Nanobody edits against a HIT family protein

The target was a HIT family protein from the Terrabacteria group: MCKQGRPDETEHGVRFFAGEVADAYLQRAKIQRGYSVVVWRGRHVAEPTELSPEEASQYWLEVLDAGRRIERAFEPVKLNYDLLGNSLPHLHTHVVPRYADDPKPGWPFPFPEDEPEPIDDDELRRDVQALRAPG

The starting nanobody, numbered sequentially along its chain, was: QVQLQESGGGLVQAGGSLRLSCAASGTTLSDYDNGWYRQAPGKEREFVATIDSGGGTYYADSVKGRFTISRDNAKNTVYLQMNSLKPEDTAVYYCAVFDLAGGPYIYWGQGTQVTVSS

Modelled complex:
Amino acid sequence: MCKQGRPDETEHGVRFFAGEVADAYLQRAKIQRGYSVVVWRGRHVAEPTELSPEEASQYWLEVLDAGRRIERAFEPVKLNYDLLGNSLPHLHTHVVPRYADDPKPGWPFPFPEDEPEPIDDDELRRDVQALRAPG
Amino acid sequence: QVQLQESGGGLVQAGGSLRLSCAASGTTLSDYDNGWYRQAPGKEREFVATIDSGGGTYYADSVKGRFTISRDNAKNTVYLQMNSLKPEDTAVYYCAVFDLAGGPYIYWGQGTQVTVSS
Repeated sequence: MCKQGRPDETEHGVRFFAGEVADAYLQRAKIQRGYSVVVWRGRHVAEPTELSPEEASQYWLEVLDAGRRIERAFEPVKLNYDLLGNSLPHLHTHVVPRYADDPKPGWPFPFPEDEPEPIDDDELRRDVQALRAPG
Repeated sequence: QVQLQESGGGLVQAGGSLRLSCAASGTTLSDYDNGWYRQAPGKEREFVATIDSGGGTYYADSVKGRFTISRDNAKNTVYLQMNSLKPEDTAVYYCAVFDLAGGPYIYWGQGTQVTVSS
């Protein structure tokens, strides 16, 4: 069961958006510039099909809001929206920016097997400011 | 470096109880989601229970009402109380630490064997 109200910062991410139903976190790990996770808030939901139409609509709108912030801040050529959950049972969506120097064009983003080192703190803070800025 | 040490497994008769413990170092469990997973011979690893950073809990249907996950923040340890054990609960039980607000990574313990005899 996931708690109501998530922190602004965790060891793994910094929240740049707190919506009605979800929270968006910029990831500290140096995986891909702008990589973020949108996490459903409130009662535990394992599958998106468990959401009411109203909840599903609002969740998706908030994922899209996070996506627009990422597009504005990082100017990727494409965003990927990975809603998987094979190992982690609570609803969340990975928003993965793709750039011209893509490591595996035409395929899903190749996440490293082990969690990489965090990005530079100064870079993290600038990125968070850009993501939080009004559109 | 995150390290997870499970203990408390063993052989128990059906209907009995066991309490598993997972002591963590290199991380603060209450900052993350913690979980128990299990893997029976010839089967894939399956979800058993989670406790989130705020203390919220969630259980697989097969264990709901029989198993209880809890965390002692002062000891940096997560527990699984298993009651009314059945032979189908026989498995290696793994402690897991992950952050739903983070990336796709799960940190696993080495596992502890639970064997329930009929």

None of these binders was made or tested; all structures and binding effects are predictions.

Step 1. The binder received Thr50→Ser, Asp52→Asn and Tyr58→Trp in CDR2, with Leu100→Lys in CDR3. Thr50 and Asp52 had no stable partner, Tyr58 rested on the target's Met1 and His44, and Leu100 on its Leu88 and His90. The set was computed to be strongly unfavorable. No reliable complex emerged; a charge beside the target's leucine may have been costly.

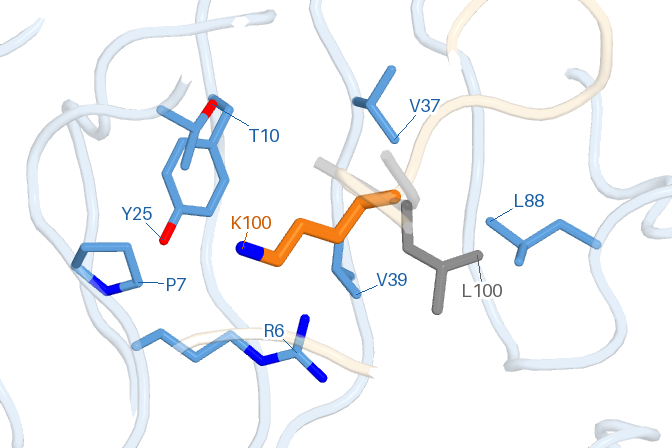
Leu100→Lys near the target's Tyr25, Val39 and Leu88, with the old side chain gray, the new one orange and target residues blue. These views use one predicted model apiece and draw its polar contacts as dashes; the description keeps to bonds found in a majority of the models.

Step 2. Ser53→Leu in CDR2 accompanied Leu100→Tyr, Gly102→Met and Tyr105→His in CDR3. Ser53 lacked lasting contacts, Leu100 met the target's Leu88 and His90, and Gly102 grazed its His12, Gln27 and Val37. Tyr105 lay against the target's Ile31 and Asp114–Pro116 and hydrogen-bonded to its Pro112 backbone. Together, the edits were computed to be strongly unfavorable. The binding mode became uncertain, leaving no single edit to blame.

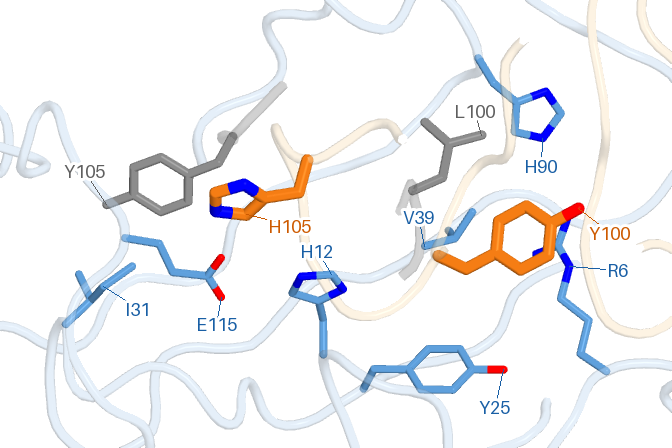
Leu100→Tyr and Tyr105→His with the target's Tyr25, Ile31, His90 and Glu115.

Step 3. Ala101→Ser altered a CDR3 residue that touched the target's Tyr25 and hydrogen-bonded through its backbone to the target's Gln27. This edit was computed to be unfavorable. The pose was unresolved, but a methyl group plausibly suited that aromatic neighbor better than a hydroxyl.

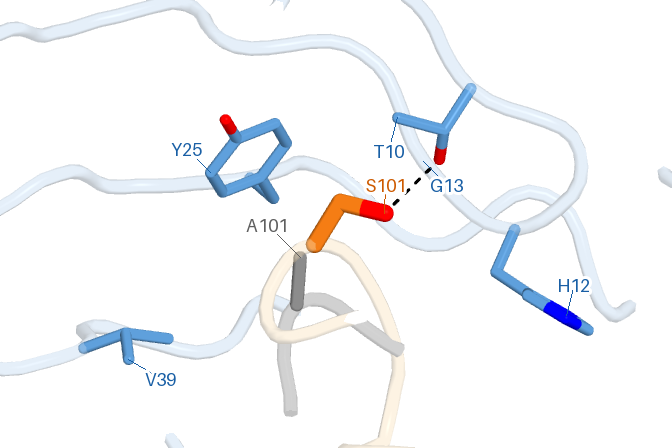
Ala101→Ser beside the target's His12, Tyr25 and Val39.

Step 4. CDR3 took Ala101→Ile, Gly102→Leu, Pro104→Asp and Tyr105→Ser. Ala101 and Gly102 had adjoined the target's Gln27, Pro104 its His94 and Phe111, and Tyr105 its Ile31 and Asp114–Pro116. The combination was computed to be strongly unfavorable, with no dependable pose. Enlarging small residues while removing rings may have spoiled the loop's fit.

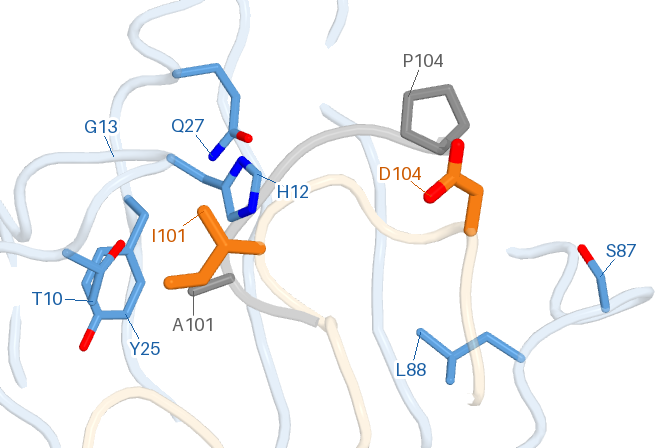
Ala101→Ile and Pro104→Asp among the target's Tyr25, Gln27 and Leu88.

Step 5. Tyr32→His in CDR1 joined Asp99→Arg, Leu100→Arg and Tyr105→His. Tyr32 and Asp99 both touched the target's His12 and hydrogen-bonded to its Glu11 and Thr10, respectively; Leu100 and Tyr105 held their original contacts. The result was computed to be strongly unfavorable. The binder could not be placed reliably, perhaps because the arginines brought positive charge near the target's Arg6.

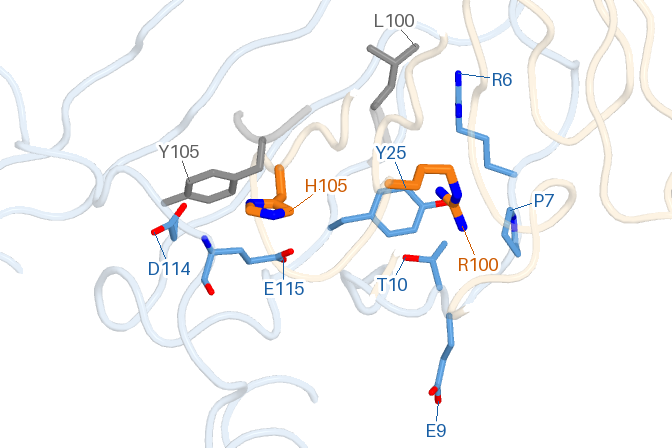
Tyr105→His and Leu100→Arg, overlaid on the earlier design's pose, with the target's Arg6, Tyr25 and Glu115.

Step 6. Asp99→Thr and Tyr105→Ile replaced the binder residues that hydrogen-bonded to the target's Thr10 and Pro112 backbone. This pair was computed to be strongly unfavorable. The complex was again ill defined; short, branched side chains may have lacked the necessary reach.

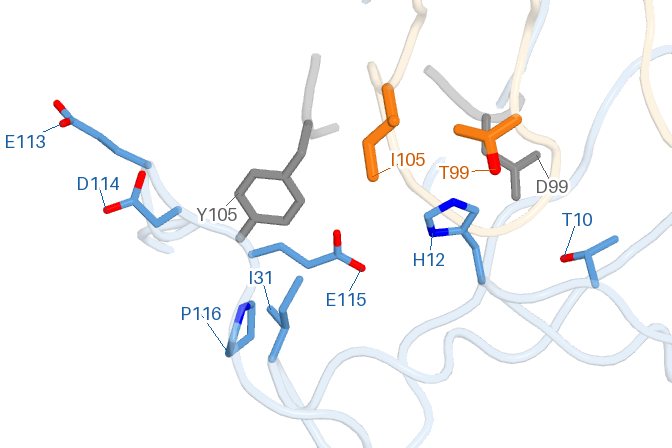
Tyr105→Ile and Asp99→Thr with the target's Thr10, His12, Ile31 and Glu115.

Step 7. Thr27→Tyr in CDR1 and Gly54→Tyr in CDR2 came with Gly102→Thr and Gly103→Gln. Thr27 had brushed the target's Glu11, and Gly54 had no regular partner. Gly102 skimmed the target's Gln27, to which the Gly103 backbone hydrogen-bonded. The change was computed to be strongly unfavorable and gave no trustworthy pose. The CDR3 glycines may have allowed a turn that larger residues resisted.

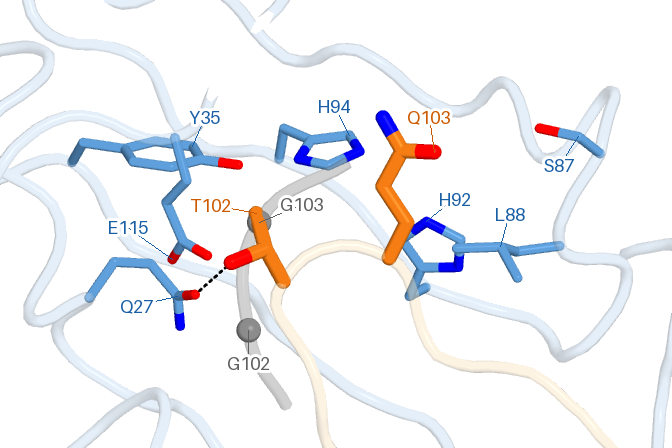
Gly102→Thr and Gly103→Gln near the target's Gln27, Tyr35 and His94.

Step 8. Ser53→Leu was paired with Tyr105→Trp. The serine had been unengaged, while the tyrosine covered the target's Ile31 and Asp114–Pro116. The pair was computed to be strongly favorable and became the current lead. Leu53 reached the target's Pro7. Trp105 kept the tyrosine's contacts, including the backbone hydrogen bond, and spread onto the target's Ala29, Phe111 and Pro112, although binder Ile106 lost the target's Ser87. Added nonpolar burial probably helped, but neither edit was tested alone.

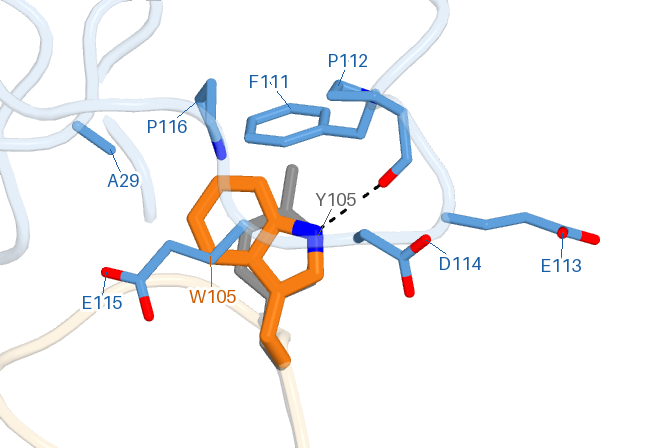
Tyr105→Trp with the target's Ala29 and Phe111–Pro116.

Step 9. Asp33→Glu and Gly103→Leu were made in the current lead, where CDR1's Asp33 formed a salt bridge with the target's Arg6 and the Gly103 backbone bonded to its Gln27. They were computed to be strongly unfavorable. The binder shifted: Glu33 found no partner, Leu103 engaged the target's Tyr35 and His92 instead, and framework Tyr37 lost its hydrogen bond to the target's Ser87. The leucine's bulk may have forced the move.

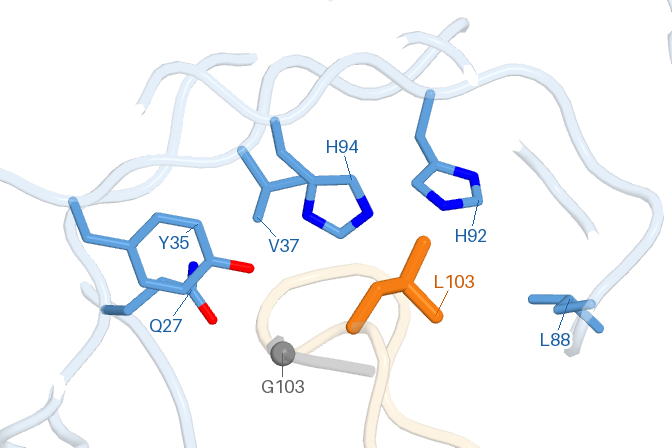
Gly103→Leu among the target's Gln27, Tyr35 and His92.

Step 10. Tyr58→Trp, on its own, enlarged the CDR2 ring resting on the target's His44. It was computed to be favorable, giving a new current lead. Trp58 hydrogen-bonded to His44 and also reached the target's Cys2 and Pro89, so the broader indole probably filled this site better. Binder Asp99 gained a salt bridge with the target's Arg6, while Leu100 left its Leu88. The first step's loss therefore likely involved its other edits.

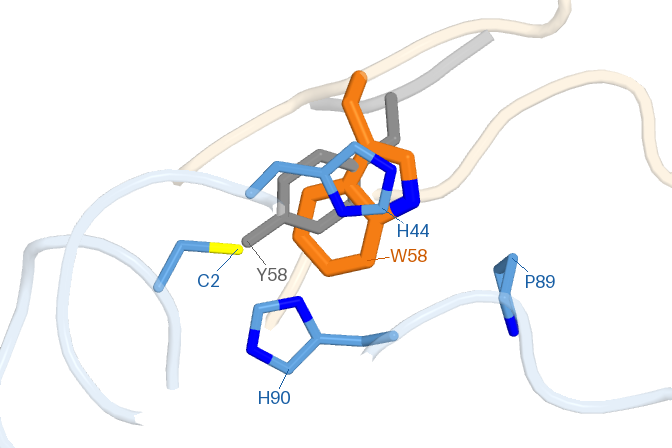
Tyr58→Trp beside the target's Cys2, His44, Pro89 and His90.

Step 11. Leu53→Ser, Gly54→Asp, Trp58→Tyr and Trp105→Phe came together. Leu53 had lain on the target's Arg6 and Pro7, Gly54 near its Gln4, Trp58 against its His44 and Pro89, and Trp105 along its Phe111–Pro116 loop. This variant was computed to be strongly unfavorable. No convincing pose remained, probably because so much contact surface was removed.

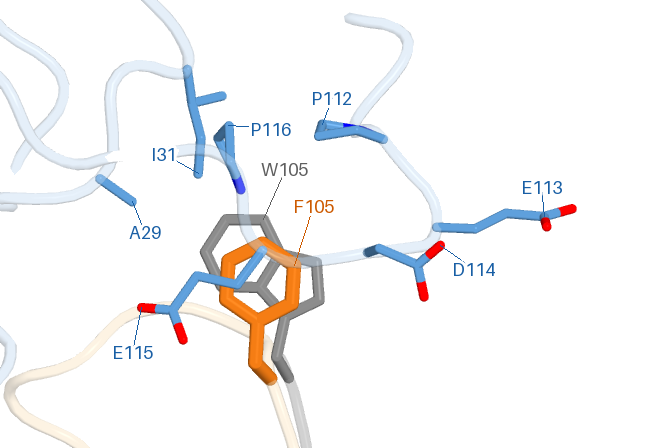
Trp105→Phe with the target's Ala29, Ile31 and Pro112–Pro116.

Step 12. Gly54→Ile added a side chain where CDR2 just brushed the target's Gln4. The edit was computed to be neutral and was not kept. Ile54 met the target's Gly5, a contact apparently too peripheral to matter.

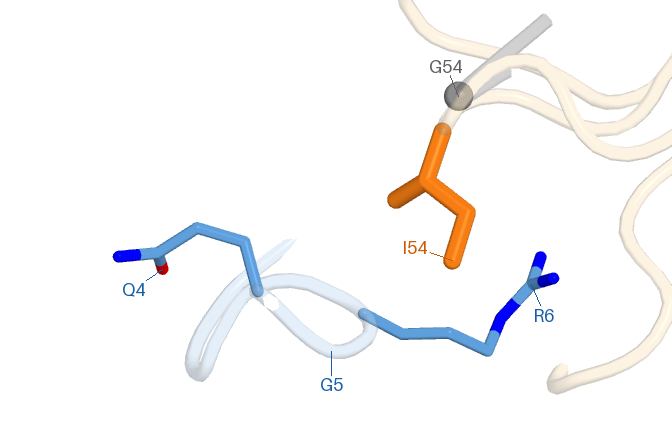
Gly54→Ile near the target's Gln4, Gly5 and Arg6.

Step 13. Asp52→Glu accompanied Phe98→Tyr in CDR3. Asp52 had lightly touched the target's Met1, Cys2 and Arg6, and Phe98 leaned on its Leu88. The pair was computed to be neutral, so the current lead stood. Glu52 formed a salt bridge with Arg6, and Tyr98 stayed on Leu88. However, binder Tyr32 and Trp58 lost hydrogen bonds, and binder Asp31 approached the target's like-charged Glu11, possibly canceling the gain.

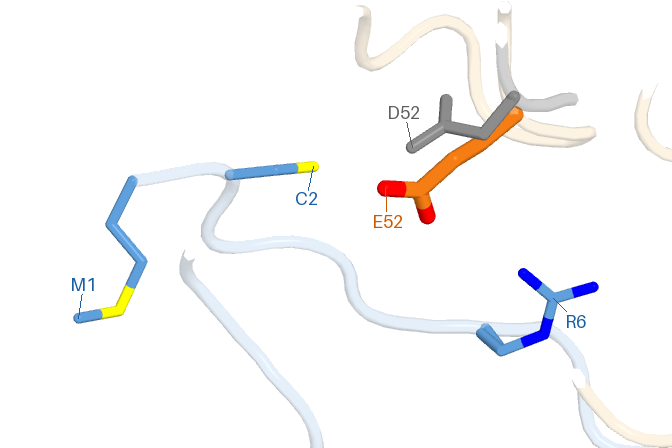
Asp52→Glu with the target's Met1, Cys2 and Arg6.

Step 14. Asp52→Glu and Phe98→Tyr returned with Tyr32→Asn and Gly54→Asp. Tyr32 had rested on the target's Glu11 and His12, bonding to the former, and Gly54 lay near its Gln4. This set was computed to be favorable and became the current lead. Asn32 hydrogen-bonded to both Glu11 and His12, Glu52 bridged to Arg6, and Tyr98 kept Leu88. Binder Ala101 gained the target's Val39, though Trp58 lost its hydrogen bond. Comparison with the previous step pointed to Asn32, Asp54 or both; the asparagine seemed likelier, since Asp54 only grazed the target's Gly5.

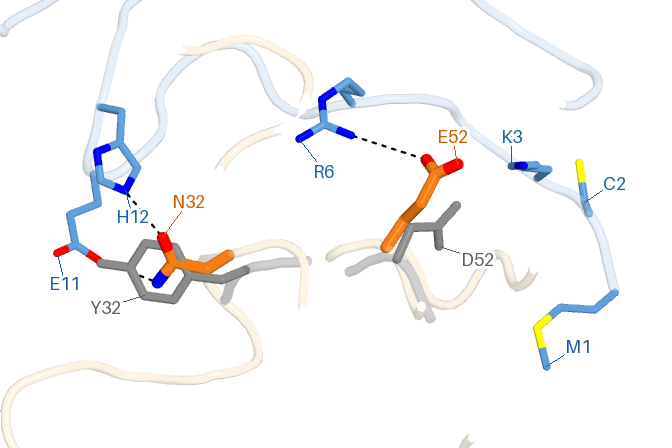
Tyr32→Asn and Asp52→Glu with the target's Arg6, Glu11 and His12.

Step 15. Gly102→Asn changed a CDR3 residue in faint contact with the target's Gln27, Tyr35, Val37 and His94. It was computed to be strongly unfavorable. Asn102 touched and hydrogen-bonded to the target's His12, while binder Ala101 lost the target's Arg6. These contacts hardly explained so large a loss; the loop may have needed glycine's backbone freedom.

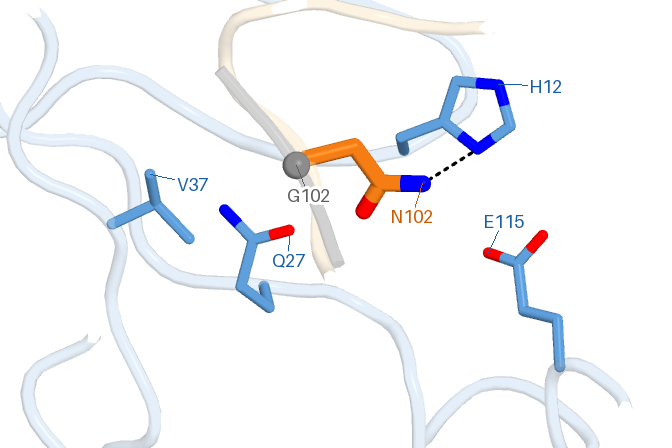
Gly102→Asn among the target's His12, Gln27 and Val37.

The best design came from step 14 and carried Tyr32→Asn, Asp52→Glu, Ser53→Leu, Gly54→Asp, Tyr58→Trp, Phe98→Tyr and Tyr105→Trp. Against the start, it was computed to be strongly favorable, with a confidently predicted interface.

Its sequence was: QVQLQESGGGLVQAGGSLRLSCAASGTTLSDNDNGWYRQAPGKEREFVATIELDGGTWYADSVKGRFTISRDNAKNTVYLQMNSLKPEDTAVYYCAVYDLAGGPWIYWGQGTQVTVSS

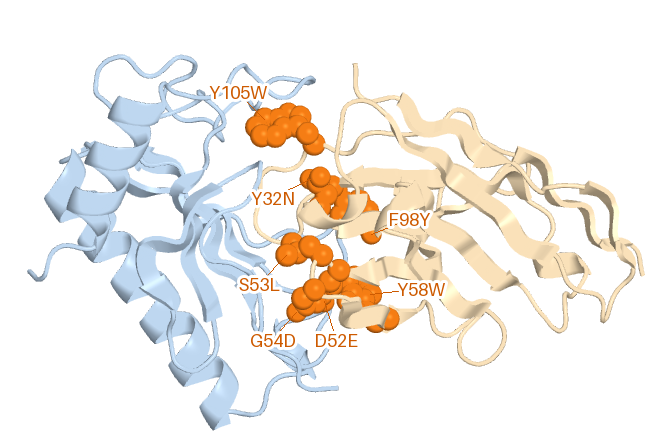
The final complex, with the target pale blue, the binder pale orange and side chains differing from the start as orange spheres.

Overall, the predictions favored broad rings on the binder: Trp105 along the target's Phe111–Pro116 loop and Trp58 against its His44 and Pro89. The best design also set nonpolar Leu53 on the target's Pro7, acidic Asp33, Glu52 and Asp99 around its Arg6, and polar Asn32 beside its Glu11 and His12. Binder Tyr37, Phe47, Tyr98 and Ile106 covered the target's Ser87–Pro89, and Pro104 met its Phe111.

The predictions also favored keeping the binder's Ala101, Gly102 and Gly103 small, preserving the backbone bonds to the target's Gln27. Though only combined edits tested these changes, the predictions argued against positive charge at binder positions 99 and 100 and against smaller side chains at 105. Above all, they disfavored disturbing the compact CDR3 turn, even when a new hydrogen bond came in exchange.